# Single edits to a minibinder against a bdelloid glutaredoxin domain

The starting design is a 64-residue, four-helix minibinder set against a largely hydrophobic helical surface of its target, a glutaredoxin domain-containing protein from Bdelloidea. All structures and outcomes here come from a structural model and are plausible predictions, unverified by experiment.

Target sequence, possibly one domain of the protein: MSSSGSGDKASGNSIKDEINQLIKDHKVMVFSKTSLIFFLLYKGPYCTKAKKILGKYKIKDYKVIELDKMKNGDDYQDELGRITDADTVPRVFIDGECIGGGDDTERLEKQGELEKKLKKVNALEE

Starting design: NLPPISESDKRFVRDIARRLRRYVEEGDYEEVARLWEEVVKPNQDRSREIVKRYPKFVEEVAKQ

The two are predicted to dock like this:
Amino acid sequence: MSSSGSGDKASGNSIKDEINQLIKDHKVMVFSKTSLIFFLLYKGPYCTKAKKILGKYKIKDYKVIELDKMKNGDDYQDELGRITDADTVPRVFIDGECIGGGDDTERLEKQGELEKKLKKVNALEE
Amino acid sequence: NLPPISESDKRFVRDIARRLRRYVEEGDYEEVARLWEEVVKPNQDRSREIVKRYPKFVEEVAKQ
């Protein structure tokens, strides 16, 4: 486990590319945390709320990545903060567009706009 | 000096960890929400205190 080298700056650029590829490859992409510490401290319902709401739909191209199950998940979260307007989880993307977090997903669901967005990008199974 | 974590608190954390891991692996986010609403939220002060006082224990359980 020798990850202390300064060459990891190039790894940071690779993380950006990987995140952008994940966002492009999936109609719905969710970056989340599910760790016990996060769940016990930070009211894990934000990530749970987003996934519960999205799970009501039959989304044909839906990916969830749990950052706290990754060795370098903090680096991914930092890069997501640079890509979006927040470095918090969850970060939810529909067809490449960040719609925000758990509260934003819930707001769109209550407004009927979440289903419209999913249909517009052909993300729902029939 | 902090006393050792109680067996009751160990069981509390371990039970939550086991269920959370299972439900997330199964994609059963209805059950994750129920675990939060029925177990963690009613015991928020207890769970926050355990994390504050025994962070190494919680981290060890989280690593499995």
């Amino acid at each position: 486990m020798s990850s202390s080298g300064s060459g990891d700056k190039a790894s940071g650029n690779s993380i950006k590319d990987e995140i952008n590829q994940l966002i492009k490859d999936h109609k719905v992409m969710v970056f989340s945390k599910t760790s016990l510490i996060f769940f016990l401290l930070y009211k894990g319902p934000y990530c749970t709320k987003a996934k519960k709401i999205l799970g009501k739909y039959k989304i044909k191209d839906y990916k969830v990545i749990e950052l706290d199950k990754m060795k370098n998940g903090d680096d991914y979260q930092d890069e997501l903060g640079r890509i979006t307007d927040a470095d918090t989880v969850p970060r939810v993307f529909i067809d490449g567009e960040c719609i925000g977090g758990g509260d934003d997903t819930e707001r769109l669901e209550k407004q009927g706009e979440l289903e419209k967005k999913l249909k517009k990008v052909n993300a729902l199974e029939e | 000096n902090l006393p050792p974590i109680s067996e009751s608190d160990k069981r509390f954390v371990r039970d939550i960890a086991r269920r959370l891991r299972r439900y997330v692996e199964e994609g059963d986010y209805e059950e994750v929400a129920r675990l939060w609403e029925e177990v963690v939220k009613p015991n928020q002060d207890r769970s926050r205190e355990i994390v504050k006082r025994y962070p190494k224990f919680v981290e060890e359980v989280a690593k499995q």

Binder Ile16, Leu20, Val32, Leu35, Trp36 and Val40 gather around target Phe39. Helices 3 and 4 cover target Leu36, Ile37, Leu40 and Leu41, while binder Tyr29 and Glu30 meet target Lys51 and Lys52. Each mutant carries one binder edit and is compared with the template, the best design so far.

1. V61I is predicted to leave binding essentially unchanged. In helix 4, valine and isoleucine both rest against target Leu36, and the extra carbon finds no new partner. The template keeps Val61.

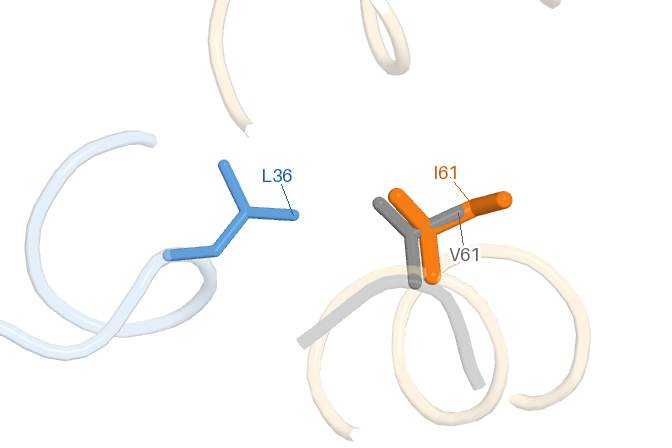
V61I beside target Leu36, with the old side chain gray, the new one orange and target residues blue. These views use one predicted model apiece and draw its polar contacts as dashes; a bond that most other predictions lack is treated as absent in the text.

2. R48E is predicted to be tolerated, with no real gain. Arg48, in helix 3, lies near the like charge of target Lys43. Glutamate removes that pairing but only grazes target Leu40, Leu41 and Tyr42, while binder Val40 gains contact with Leu40. The repulsion apparently costs little, and Arg48 stays.

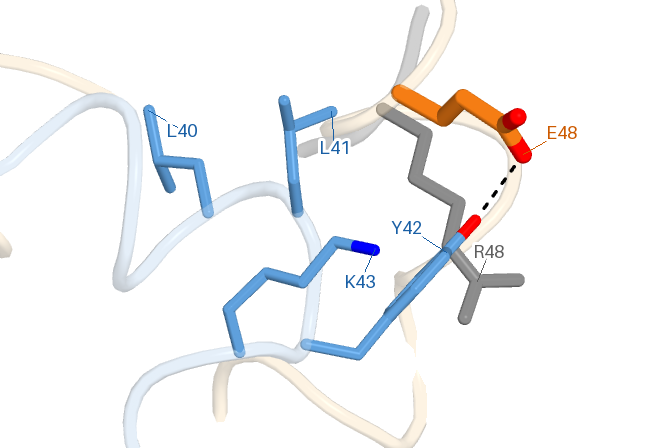
R48E with target Leu40, Leu41, Tyr42 and Lys43.

3. A17P is predicted to destabilize the complex. Ala17 sits in helix 1 against target Leu36, and the mutant cannot be placed reliably on the target. Proline lacks the amide hydrogen needed for helical hydrogen bonding, so it probably distorts this part of the binding face.

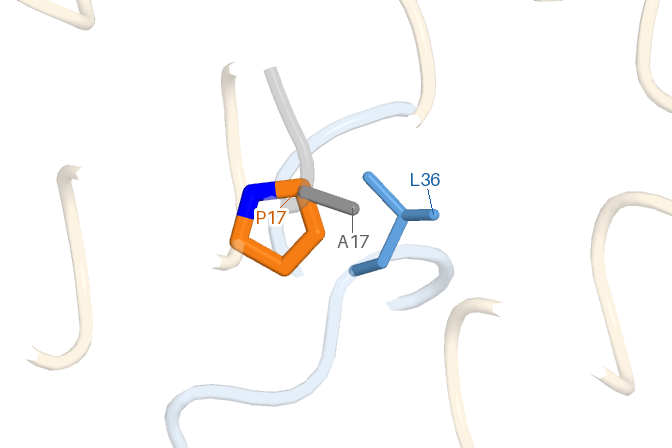
A17P with target Leu36.

4. V13F is expected to reduce affinity. Val13, earlier in helix 1, only brushes target Leu36, and with phenylalanine the model finds no dependable binding arrangement. The ring may be too bulky for this position, although there are no mutant contacts to confirm that.

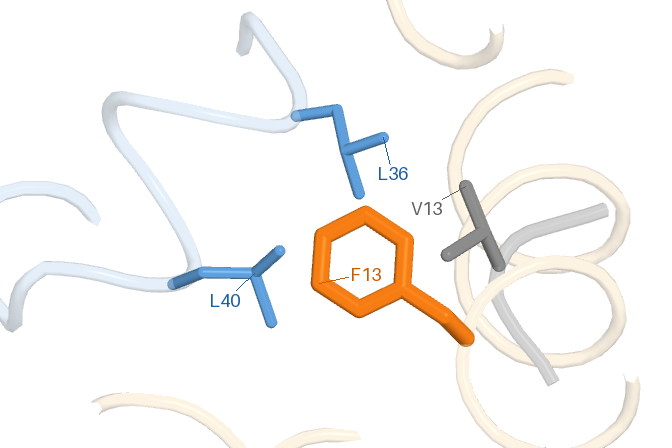
V13F with target Leu36 and Leu40.

5. With V51M, the modelled interface deteriorates. Val51 of helix 3 nestles against target Leu40 and Leu41, whereas the mutant's position on the target is uncertain. Methionine is also hydrophobic, which suggests that the compact shape of valine matters here.

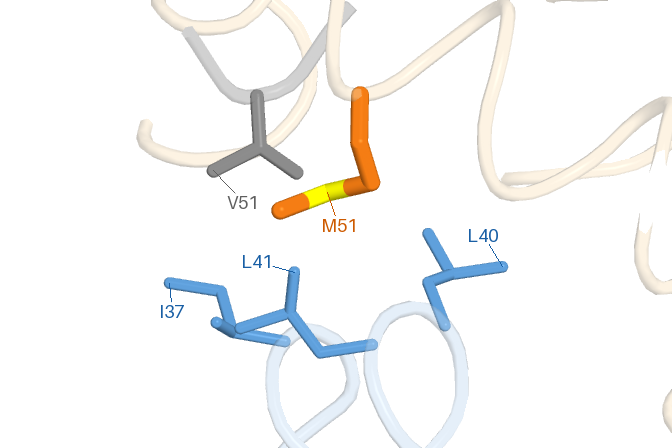
V51M with target Ile37, Leu40 and Leu41.

6. Y29M has no appreciable effect on predicted affinity. Both side chains reach from helix 2 to target Lys51, so flexible methionine seems able to stand in for the ring against the lysine's hydrocarbon stem. Tyr29 remains in the template.

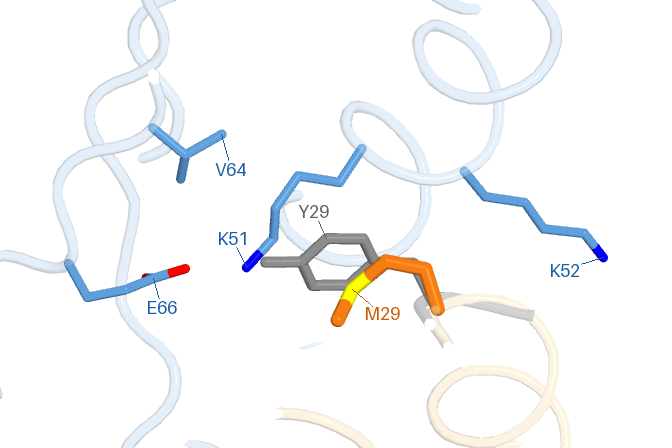
Y29M with target Lys51, Lys52, Val64 and Glu66.

7. L35F is predicted to weaken binding. Leu35, in helix 2, is part of the group enclosing target Phe39, and the mutant yields no trustworthy model of the complex. A rigid ring might crowd this group, outweighing any benefit from aromatic stacking.

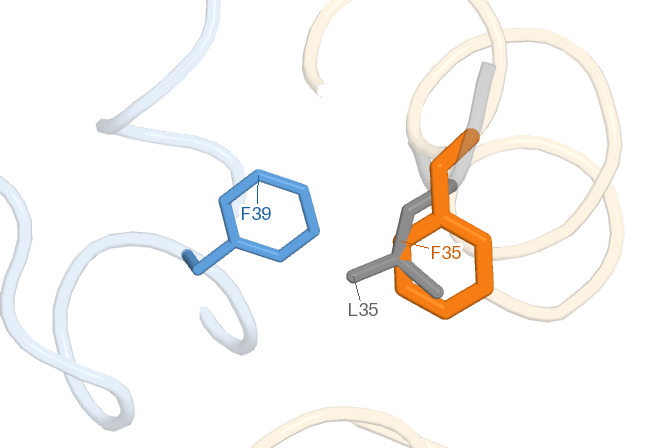
L35F with target Phe39.

8. L20T is predicted to be damaging. Leu20 extends from helix 1 to target Phe39; with threonine, the binder has no well-defined placement. A short, β-branched side chain probably cannot reach the ring, and it is also less suited to a helix.

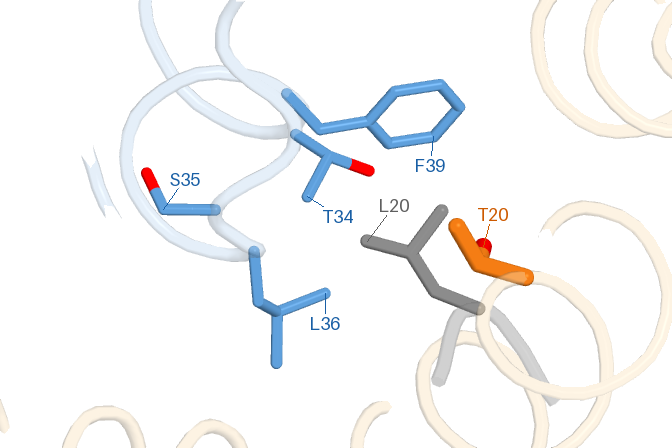
L20T with target Thr34, Ser35, Leu36 and Phe39.

9. With V13T, the modelled interface neither improves nor deteriorates. Threonine resembles valine in shape and makes the same glancing contact with target Leu36. Taken with V13F, this suggests that size matters more than polarity at this helix 1 position. Val13 is retained.

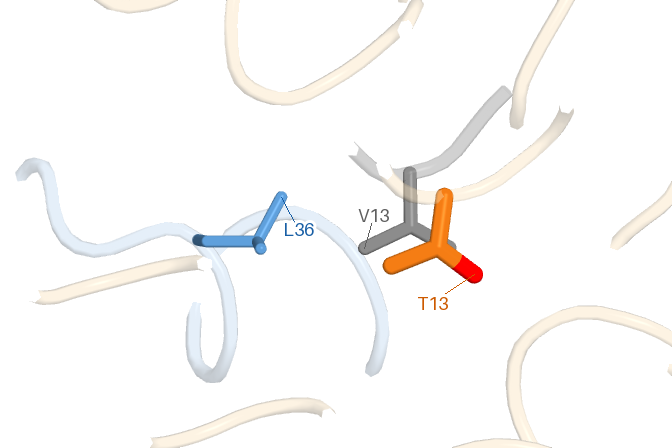
V13T with target Leu36.

10. S47E is expected to reduce affinity. Ser47, in helix 3, lies against target Leu40, and the glutamate mutant does not settle into a reliable binding mode. A longer, charged side chain is probably hard to accommodate so near the leucine.

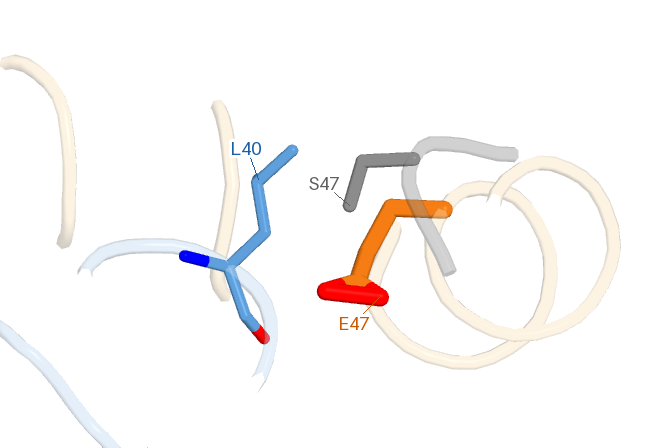
S47E with target Leu40.

11. V40M is predicted to strengthen binding greatly. Valine at this helix 2 position touches target Phe39 alone, whereas methionine also reaches Leu40 and Tyr42. Binder Trp36 leaves target Lys43, contacts Gly44 and Thr48, and forms a hydrogen bond to Thr48. Binder Val32 loses its contact with target Phe39, as does binder Val58 with target Leu36. The longer side chain likely fills spare room and helps seat the tryptophan. This mutant becomes the template.

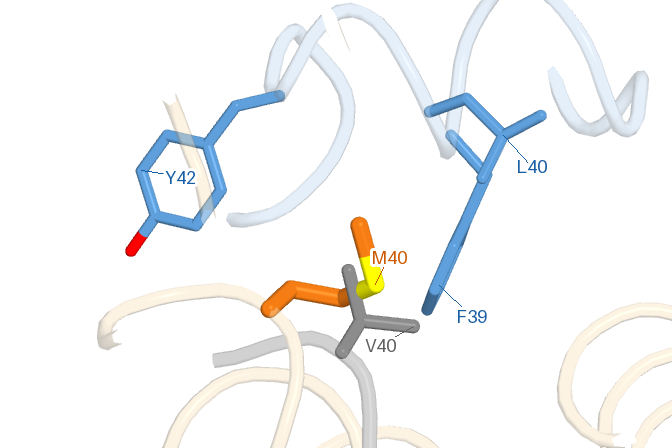
V40M with target Phe39, Leu40 and Tyr42.

12. Y29F, made on the V40M template, is predicted to destabilize the complex. Phenylalanine keeps tyrosine's contacts with target Lys51 and Lys52, but elsewhere in helix 2, Glu30 loses its packing against target Lys52 and Val32 parts from target Thr48. The missing hydroxyl is an incomplete explanation, since methionine also lacks it and was tolerated on the earlier template.

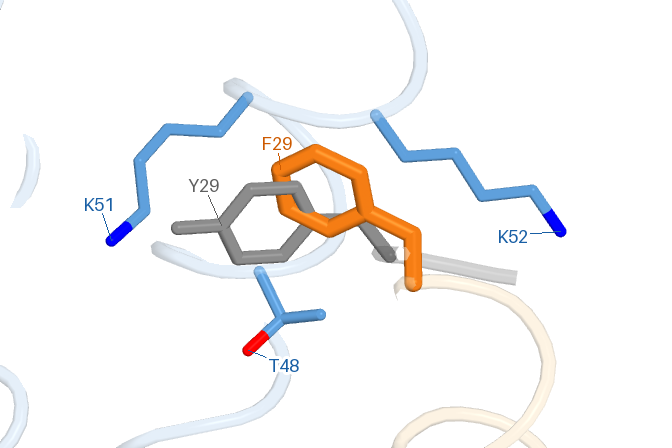
Y29F with target Thr48, Lys51 and Lys52.

13. With A33M, the modelled interface deteriorates. Ala33, in helix 2, makes only faint contact with target Thr48 and Lys52. Methionine presses against Thr48, and binder Tyr29 now does so too, but binder Trp36 loses its hydrogen bond to that residue. The added packing seems to displace a more valuable interaction.

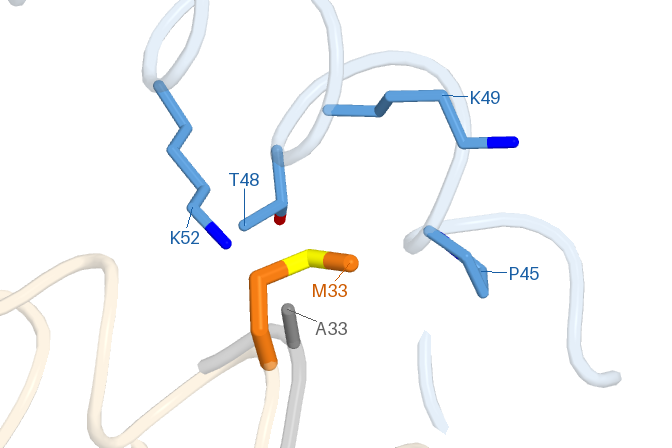
A33M with target Pro45, Thr48, Lys49 and Lys52.

14. E30Q is expected to reduce affinity sharply. Glu30, in helix 2, forms a salt bridge with target Lys52; glutamine still touches the lysine but has no charge to pair with it. Binder Tyr29 also loses Lys52, and binder Trp36 regains target Lys43. Because the two side chains are almost the same size, the lost charge is the likely cause.

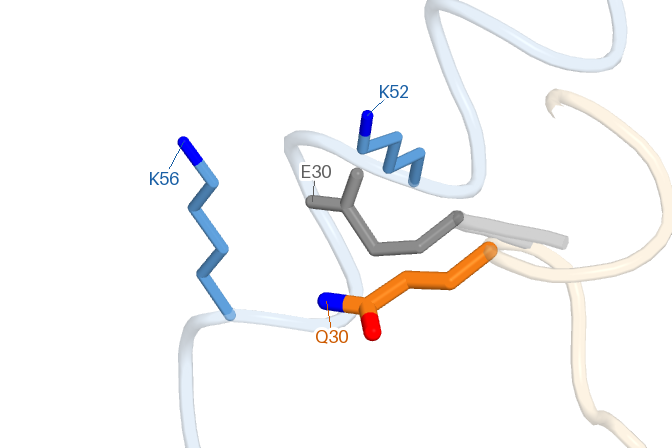
E30Q with target Lys52 and Lys56.

15. L20K is predicted to be advantageous. Lysine preserves leucine's contact from helix 1 to target Phe39, adds one with Leu36, and donates a hydrogen bond to the backbone of Thr34. Binder Val32 also returns to Phe39. Unlike threonine, lysine appears long enough to pack with its stem while its amino group finds a polar partner. The template now carries V40M and L20K.

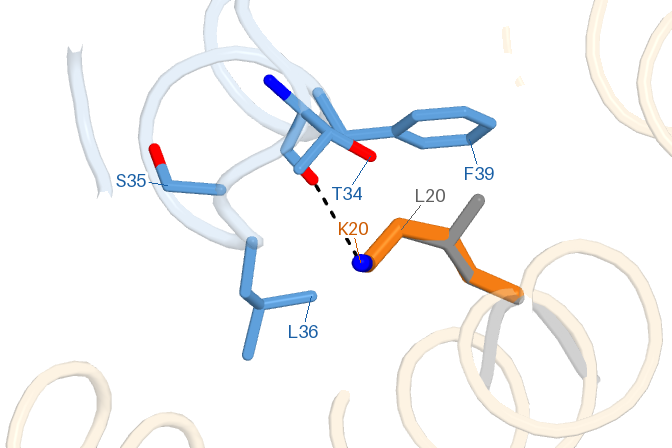
L20K with target Thr34, Ser35, Leu36 and Phe39.

16. I16G is predicted to be severely damaging. Ile16, in helix 1, covers target Phe39 and Leu40, while glycine scarcely meets Leu36 and Phe39. Binder Lys20 picks up target Ser35, but binder Tyr29, Glu30 and Val32 lose their packing with target Lys51, Lys52 and Thr48, respectively. A cavity and a more flexible helix could both account for such widespread loosening.

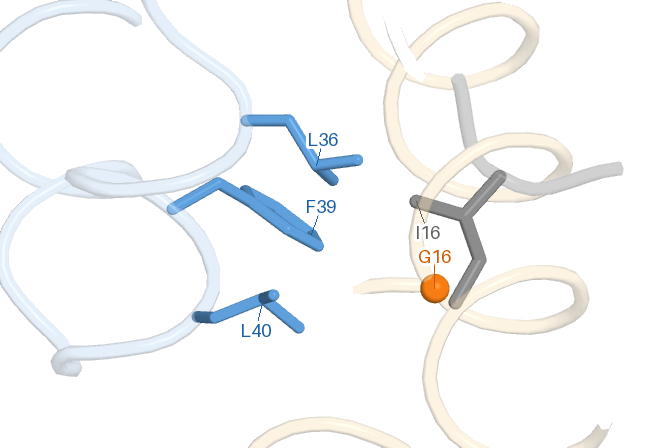
I16G with target Leu36, Phe39 and Leu40.

17. E59Y leaves predicted binding about where it was. Glu59, in helix 4, has no lasting contact with the target, and tyrosine reaches target Ile37. This apparently peripheral contact adds little, and the template keeps Glu59.

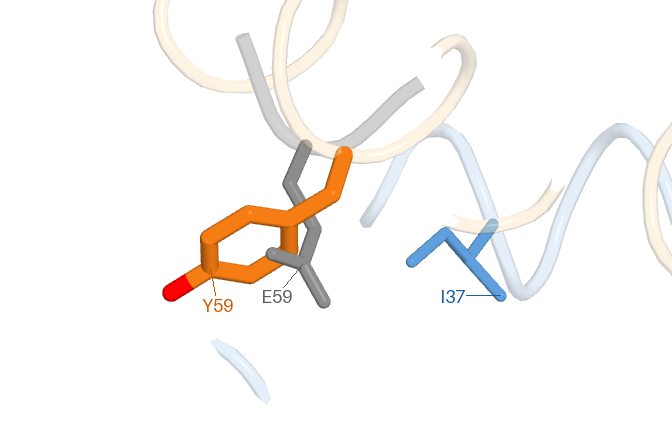
E59Y with target Ile37.

18. S47K is predicted to weaken binding greatly. In the current template, Ser47 of helix 3 touches target Leu40 and hydrogen-bonds to its backbone. Lysine keeps both interactions and adds a hydrogen bond to the Tyr42 backbone. However, binder Trp36 loses its packing and hydrogen bond with target Thr48, and binder Met40 loses target Tyr42. Since glutamate is also unfavorable, this position probably has little room for a long side chain of either charge.

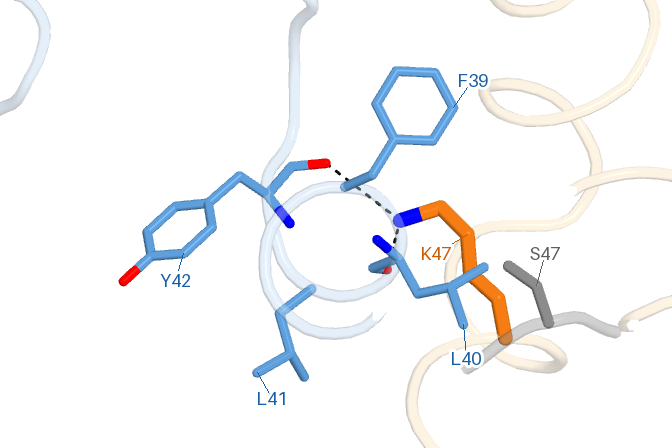
S47K with target Phe39, Leu40, Leu41 and Tyr42.

The best design carries V40M and L20K. It is predicted to bind far more strongly than the starting design, and its interface is modelled with confidence.

Final design: NLPPISESDKRFVRDIARRKRRYVEEGDYEEVARLWEEVMKPNQDRSREIVKRYPKFVEEVAKQ

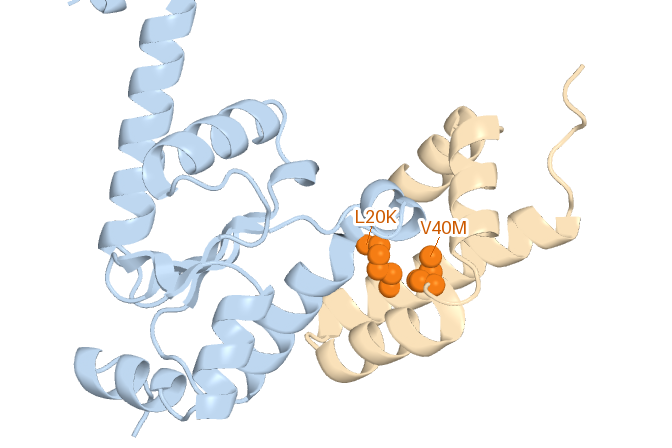
The final complex, with the target pale blue, the binder pale orange and the side chains that differ from the start as orange spheres.

The predictions favor a binder that closely surrounds target Phe39 and Leu40 with nonpolar side chains. Binder position 16 needs hydrophobic bulk such as isoleucine, position 35 prefers leucine to phenylalanine, and position 40 benefits from a methionine that extends to target Tyr42. Compact Val51 suits target Leu40 and Leu41. Position 20 favors a long side chain, best of all a lysine that can pack against Phe39 and bond to the target's Thr34 backbone.

Around this core, the predictions favor keeping binder Trp36 hydrogen-bonded to target Thr48 and binder Tyr29 against target Lys51 and Lys52. They also favor a negative charge at position 30 near Lys52, although the salt bridge itself is not evident in the final model. Binder positions 13, 17, 33 and 47 are best kept small, and the proline and glycine tried in helix 1 are best avoided. The edits at positions 48, 59 and 61 make little predicted difference. An added contact is not favored for its own sake, especially when it disturbs Trp36 or Met40.